# Side-chain replacements in a minibinder against PaaD

The target is the bacterial ring-1,2-phenylacetyl-CoA epoxidase subunit PaaD.

Target sequence: MINEEMVWQALNEVKDPEIPVVSVVEMGLINSVEIEGNHVVVNMTPTFAGCPALHIMRDEICARLAELGAEATVNFVFDPPWTSDRIQESAREKMKTIGLAPPARHGGLIEVDMLGVVACPYCGSDNTNMESPFGTTICRAIYYCHNCKQSFEKFKAL

Starting binder sequence: GKEELFREAERMYLEILELEEQGKPKEARKVEKEFLKFIKDNFSKEELFELKRIVIRIFIDFNQ

Modelled complex:
């Protein structure tokens, strides 16, 4: 019998293809799961940034749930919108280990992330500026830290 | 002109989204790399911030 714990455990093995050290669960991308027999409905809320990984994640979710004997339906849900507060602390720490600044915590206030206050993932300084709103992927921006004199990428909430 | 550059960037971004919806993520990645090079080569920093706003709107509209 497929239960909710089994489904969430399987989902937590699905990695974000843009940030492979973290899972789709750790990123707060899974809004809800609904189980009816062997049919599982996964509602996920992607980040706004237009990252082309949405369908890769859906396909991997479906594959992992099929290993449990589930037929999965994955819906993309945009109301309520994803917010960076949904990112688990463990994911934020994993992002920093690869030089990727996580988006700010802002209590559902998207405007805080847009204000551009970004701490350097290497030294922690707030003395940084955005060099480009597009980084090595559409989901990232390029920043420069004036304290430690390093460029870094930030994962965009918007 | 500038309007043509923005129109081409928007077309490329929409193509990325369409390829993802069609289940063609490797092709979408190829277009993403082309898009990023195109905007780096053709857009000023200020224009990139404007393009960010446009991309957000297209993404929201596409996924409704």
């Amino acid at each position: 019998m497929i239960n909710e714990e089994m489904v969430w455990q399987a989902l937590n093995e699905v990695k974000d293809p843009e940030i492979p050290v973290v899972s789709v669960v750790e990123m707060g991308l899974i809004n809800s799961v609904e189980i009816e027999g062997n049919h599982v409905v996964v509602n996920m809320t992607p980040t706004f940034a237009g990252c082309p990984a949405l369908h890769i994640m859906r396909d991997e979710i479906c594959a992992r749930l099929a290993e449990l004997g589930a037929e999965a339906t994955v819906n993309f849900v945009f109301d309520p919108p994803w917010t960076s507060d949904r990112i688990q602390e463990s994911a934020r720490e994993k992002m920093k280990t690869i030089g990727l600044a996580p988006p700010a915590r802002h209590g559902g206030l998207i405007e805080v992330d847009m204000l551009g206050v970004v701490a350097c993932p290497y030294c922690g300084s707030d003395n940084t500026n955005m060099e480009s709103p597009f980084g090595t992927t559409i989901c990232r921006a390029i920043y420069y830290c004036h304290n430690c004199k390093q460029s870094f990428e930030k994962f965009k909430a918007l | 002109g500038k309007e043509e550059l923005f129109r081409e960037a928007e077309r490329m971004y929409l193509e990325i989204l369409e390829l993802e919806e069609q289940g063609k993520p490797k092709e979408a990645r190829k277009v993403e790399k082309e898009f990023l090079k195109f905007i780096k080569d053709n857009f000023s920093k200020e224009e990139l911030f404007e393009l960010k706003r446009i991309v957000i709107r297209i993404f929201i509209d596409f996924n409704q």

All structures and outcomes here come from computation, so binding strengths are predictions rather than measurements.

1. Carrying E32R, the binder was predicted to interact far more weakly than the starting design. In binder helix 2, E32 had lain against target T137 and I138 and hydrogen-bonded to the I138 backbone, despite the like charge of target E18 nearby. Arginine might have suited E18, but the variant could not be placed reliably, suggesting that the backbone bond or the fit mattered more than charge.

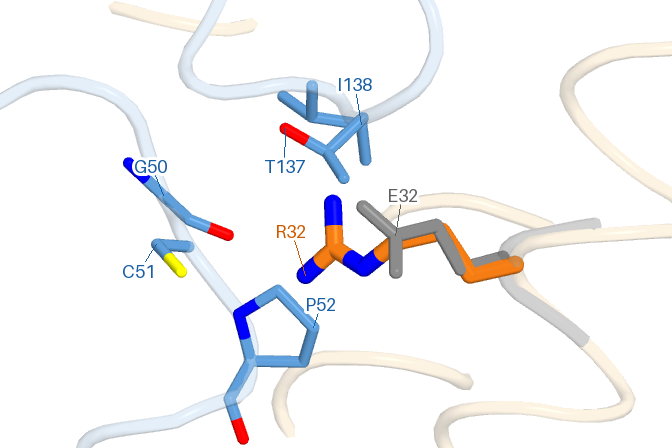
Binder replacement E32R near target T137 and I138, with the old side chain gray, the new one orange and target residues blue. Only one of the repeated predictions is pictured each time, with dashes for its possible hydrogen bonds; some don't hold up in repeat predictions, and the text doesn't count them.

2. The E20W+R29K variant was predicted to bind worse than the starting design. In helix 1, E20 had touched target P52 and hydrogen-bonded to the H55 backbone, whereas W20 lay along the target loop from F48 to P52 and bonded to the F48 backbone. In helix 2, K29 touched target P52 in place of the salt bridge from R29 to target E18. The binder moved, and its L36 and K52 left target F134. Either replacement could have been responsible.

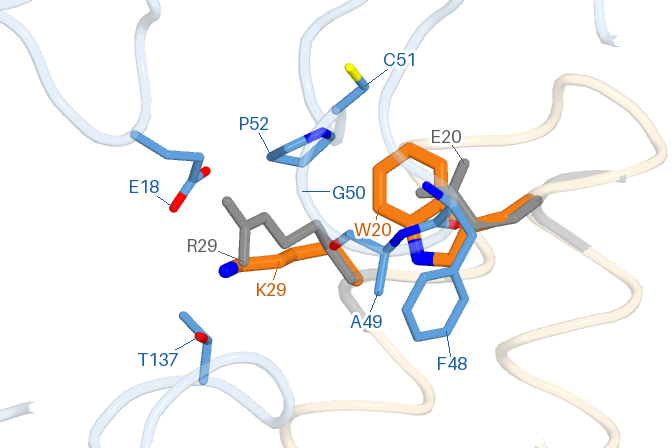
E20W+R29K with target E18 and the loop from F48 to P52.

3. F49L+L51D made the modelled binding far worse than at the start, with no dependable arrangement of the complex. Both positions are in helix 3, where F49 had covered target M130 and P133, and L51 had met target F134. A smaller side chain and a carboxylate would plausibly both suit this nonpolar patch poorly, though their effects were not separated.

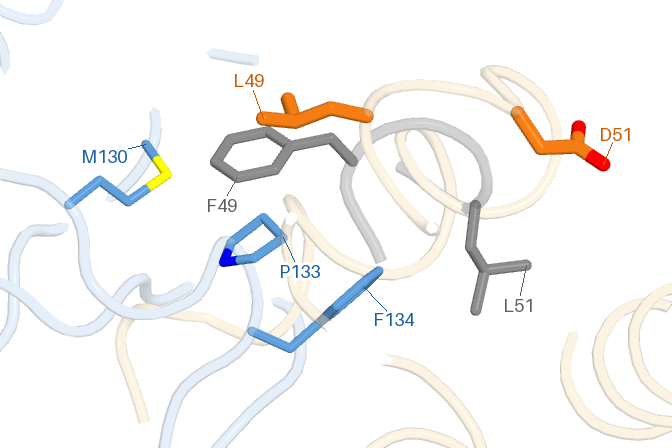
F49L+L51D beside target M130, P133 and F134.

4. Following Y13L+E21Q, the complex showed greatly impaired predicted binding relative to the start. In helix 1, Y13 had rested against target G50 and I138, and E21 against target H55. The pair removed an aromatic ring and a negative charge together, and the resulting model was too uncertain to say which mattered.

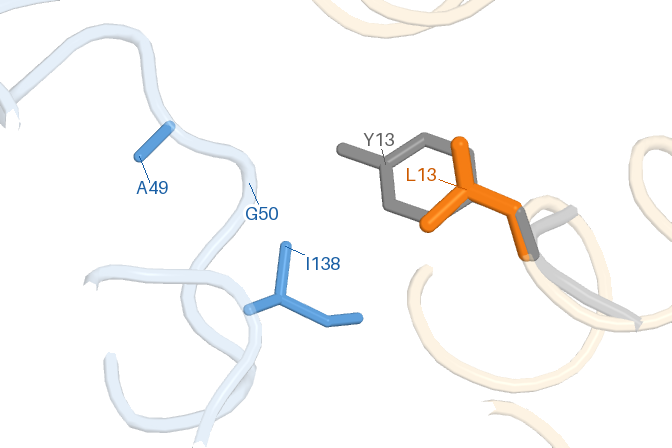
Y13L near target A49, G50 and I138.

5. With Y13K alone, the computed interaction was far weaker than that of the starting design, and the binder's position was unresolved. Lysine is long, but it is flexible and charged, and probably could not replace the flat surface that tyrosine had offered to target G50 and I138.

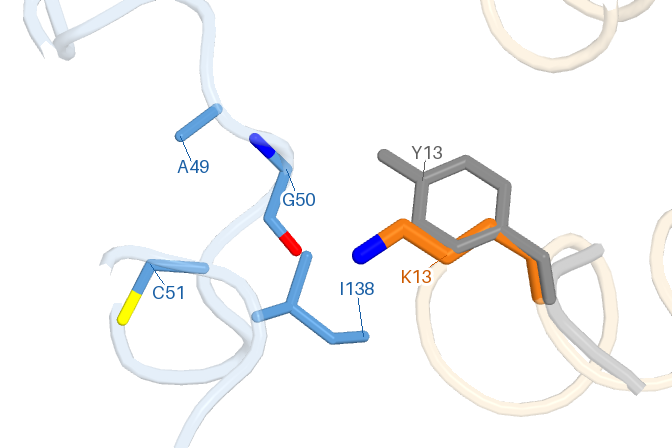
Y13K beside target G50, C51 and I138.

6. The Y13Q variant was also predicted to bind far worse than the starting design, again without a trustworthy placement. Glutamine is neutral, so the charge of lysine could not be the whole explanation. All the replacements so far at this position lacked the ring, which pointed to a need for tyrosine's shape against target G50 and I138.

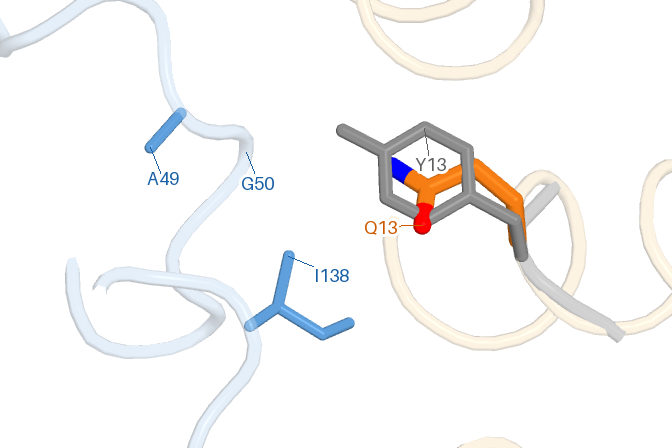
Y13Q with target A49, G50 and I138.

7. L51K made the binder's expected binding far worse than at the start. The model gave no reliable contacts, but the original leucine had supplied a nonpolar partner for target F134. A charged group there may have disturbed either that contact or the binder's own helical packing.

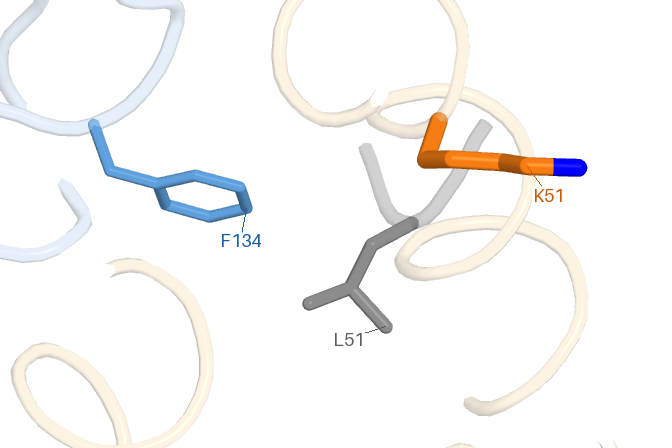
L51K next to target F134.

8. Following F35L+L51V, predicted binding fell far below that of the starting design, and no convincing complex emerged. Binder F35, in helix 2, had touched target I138, and L51 had touched target F134. Both replacements stayed hydrophobic but were smaller, so size or shape apparently mattered at one or both positions.

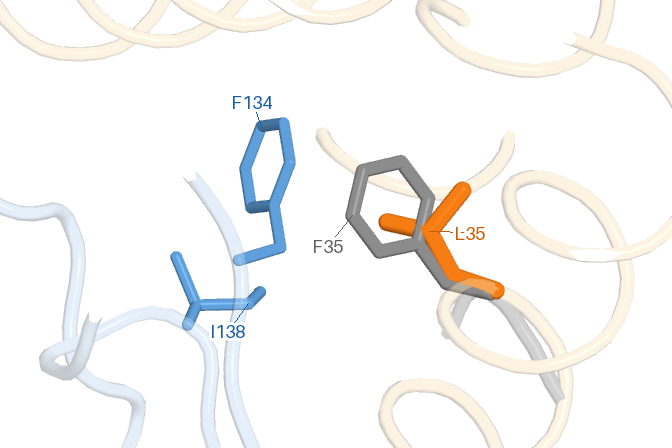
F35L near target F134 and I138.

9. Carrying Y13K+E21K, the binder formed a far weaker modelled interaction than the starting design and had no well-defined position. Y13K alone had done the same, so losing the ring against target G50 and I138 could account for the result. Little could be learned about the charge reversal at binder position 21, beside target H55.

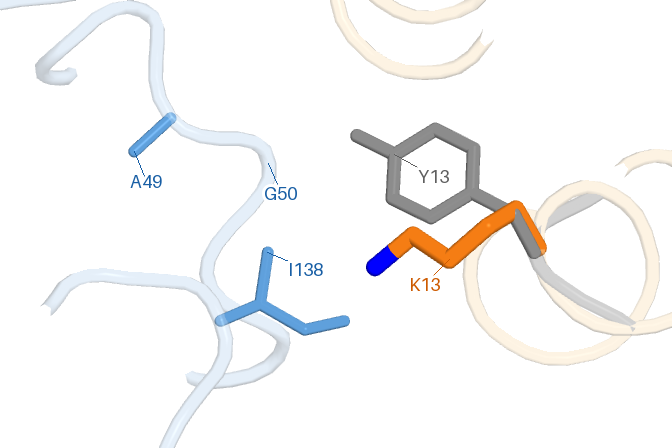
Y13K with target A49, G50 and I138.

10. The E32D variant was predicted to bind far worse than the starting design and could not be positioned with confidence. Aspartate keeps the charge but is a methylene shorter. Taken with E32R, this suggested that glutamate had the particular reach and chemistry needed to lie against target T137 and bond to the I138 backbone.

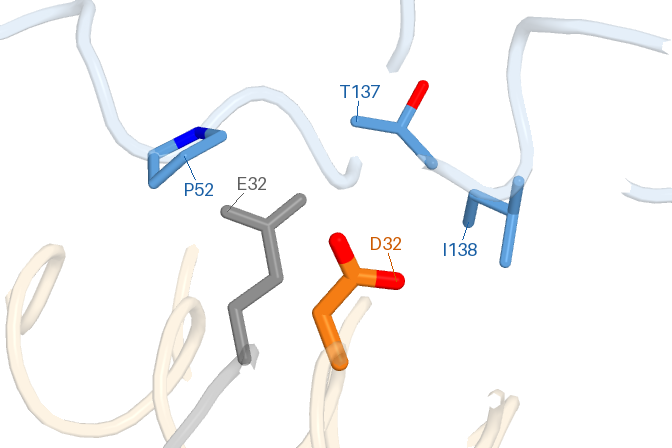
E32D beside target P52, T137 and I138.

11. I16T+L48Y made computed binding far worse than at the start, leaving the docking uncertain. Binder I16, in helix 1, had met target P52, and L48, in helix 3, had met target P133 and F134. Threonine may have been too small and polar, or tyrosine too bulky; the pair did not distinguish these possibilities.

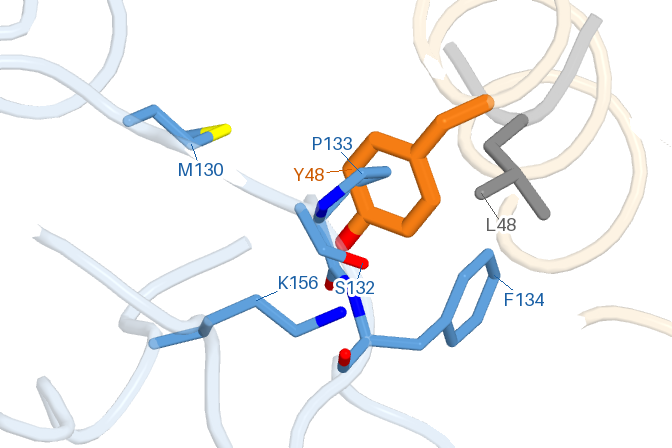
L48Y near target S132, P133 and F134.

12. Following P25Y+K40H, the complex showed improved predicted binding over the start. In helix 2, P25 had touched only target I56. Y25 lay against target H55 and I56 and hydrogen-bonded to their backbones and to D59. Further along the helix, K40 had made no persistent contact, but H40 met target F134 and bonded to its backbone and to S132. Both new rings combined packing with polar contacts, and either could have supplied the gain. This became the best design so far.

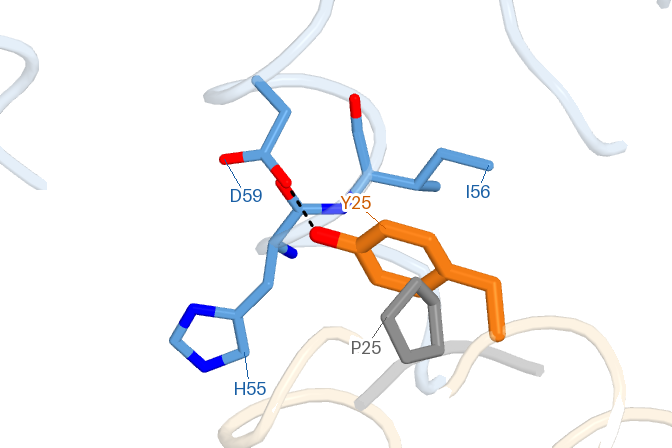
P25Y with target H55, I56 and D59.

13. With K52L added, the predicted interaction was stronger than that of the best design so far. In helix 3, K52 had touched target F134 and hydrogen-bonded to the L158 backbone. Leucine gave up that bond, kept F134 and also met target M114 and K156. An uncharged hydrocarbon probably suited these largely nonpolar surroundings better, and the replacement was kept.

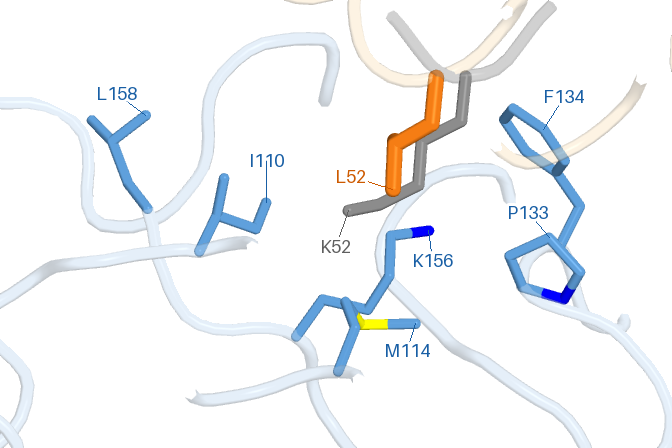
K52L among target M114, F134, K156 and L158.

14. The L48A variant was predicted to bind about as well as the best design so far. Alanine still reached target P133 and F134, so the full leucine seemed dispensable. Elsewhere, binder F35 gained contact with F134, while binder H40 lost its packing there and its bond to target S132, changes that may have offset each other. L48 was retained.

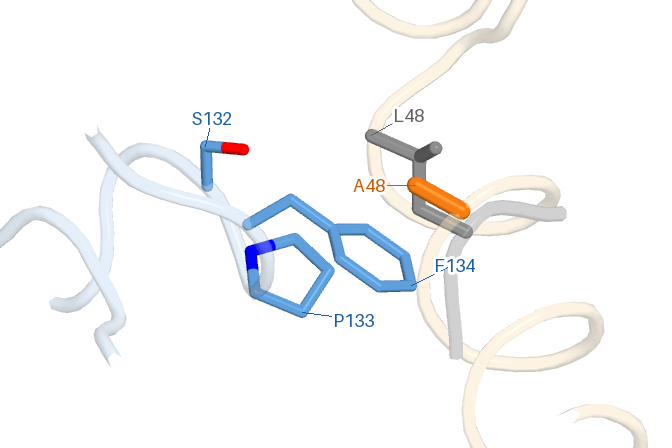
L48A beside target S132, P133 and F134.

15. E21K+N63Y made modelled binding better than that of the best design so far. K21 touched target H55, as glutamate had. At the end of helix 3, N63 had met only target F78, whereas Y63 lay against L54, H55, F76 and F78 and hydrogen-bonded to H55. Binder E20 also gained contact with target A53 and bonds to the L54 and H55 backbones. A ring suits such a hydrophobic patch, but neither replacement was tested alone. Both were carried forward.

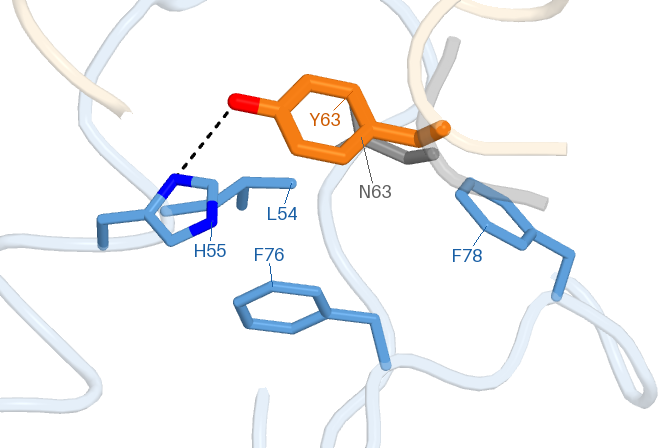
N63Y with target L54, H55, F76 and F78.

16. Following E20L+H40S, predicted binding was greatly impaired relative to the best design so far. E20 had hydrogen-bonded to target H55 and to the backbone from L54 to I56, near the start of a helix, where a carboxylate can accept bonds from exposed amides. Leucine cannot do this and touched only target G50. S40 lost the histidine's contacts with target S132 and F134. The binder changed position, with its I16 and L17 leaving target P52. Either loss could have caused this, and neither replacement was kept.

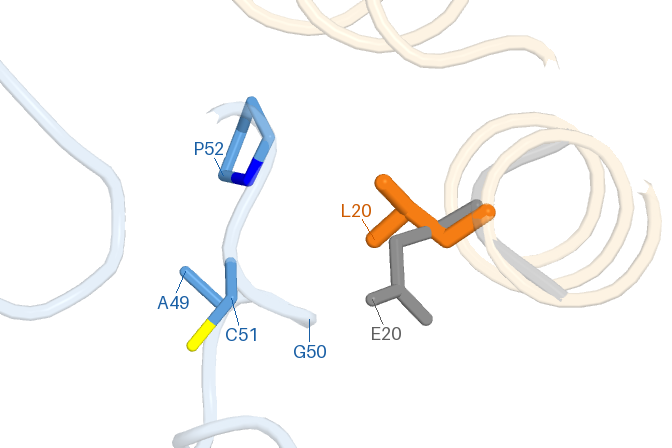
E20L near target G50, C51 and P52.

17. Carrying Y25W+Y63S, the binder had a far weaker computed interaction than the best design so far. Y25 had engaged target H55, I56 and D59, but W25, which has no hydroxyl, sat against P46, P52, L54 and F78 in a repositioned complex. S63 made no lasting contact where tyrosine had covered target L54, H55, F76 and F78. Binder I16 and L17 again left target P52. At least one tyrosine seemed important for the binder's orientation, and both were retained.

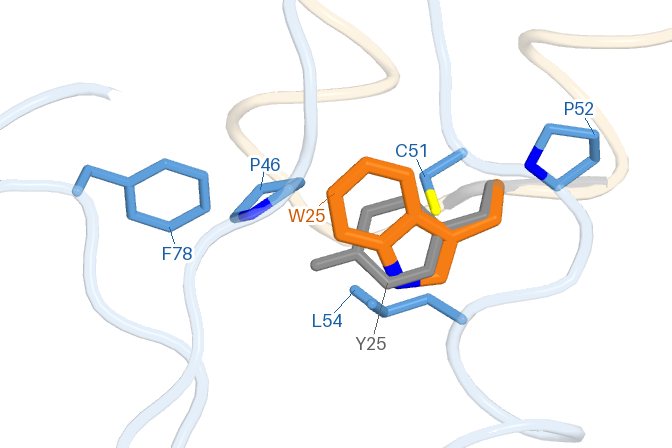
Y25W with target P46, P52, L54 and F78.

18. The I60K variant was predicted to bind better than the best design so far. In helix 3, I60 had no consistent contact with the target, while K60 reached target F48, although binder Y63 lost touch with target F76. Lysine's long chain can lie along an aromatic ring, which may explain the gain. The replacement was kept.

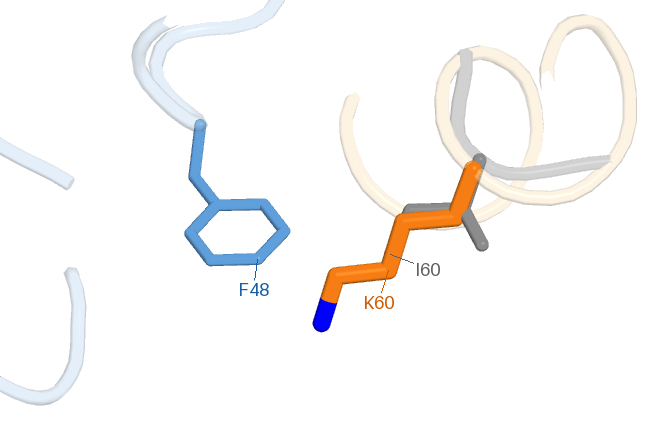
I60K next to target F48.

The best design overall carried E21K+P25Y+K40H+K52L+I60K+N63Y. It was predicted to bind far better than the starting design, with a confidently modelled interface.

Final binder sequence: GKEELFREAERMYLEILELEKQGKYKEARKVEKEFLKFIHDNFSKEELFELLRIVIRIFKDFYQ

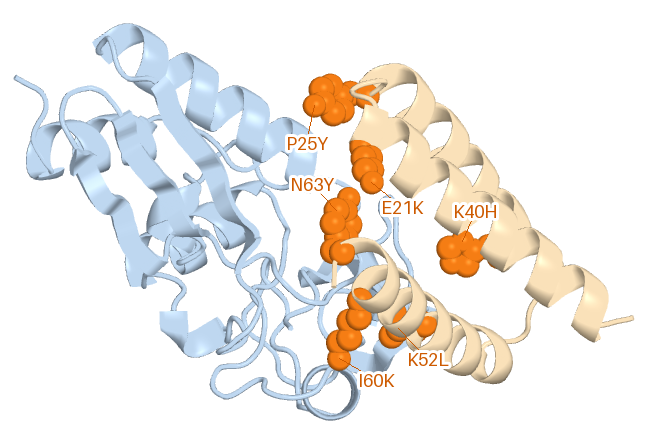
The whole final complex, with the target pale blue, the binder pale orange and side chains that differ from the start as orange spheres.

The predictions favored a binder that covered both the target region from F48 to D59 and the loop from P133 to I138. Single replacements supported keeping binder Y13 against target G50 and I138, E32 at the I138 backbone and L51 against F134. They also favored leucine over lysine at binder position 52, beside target F134, and lysine over isoleucine at position 60, beside target F48. Binder position 48 tolerated alanine.

Evidence from paired replacements was less specific. It favored a carboxylate at binder position 20 for the target backbone from L54 to I56, tyrosine at 25 for target H55, I56 and D59, histidine at 40 for target S132 and F134, and tyrosine at 63 for target L54, H55 and F78. It was also consistent with keeping binder I16, F35 and F49 for nonpolar packing, and R29 for its salt bridge to target E18.

The changes to avoid, on these predictions, were removing the ring at binder position 13, shortening E32 or reversing its charge, putting a charge at 51 and, less certainly, exchanging E20 for a hydrophobic side chain.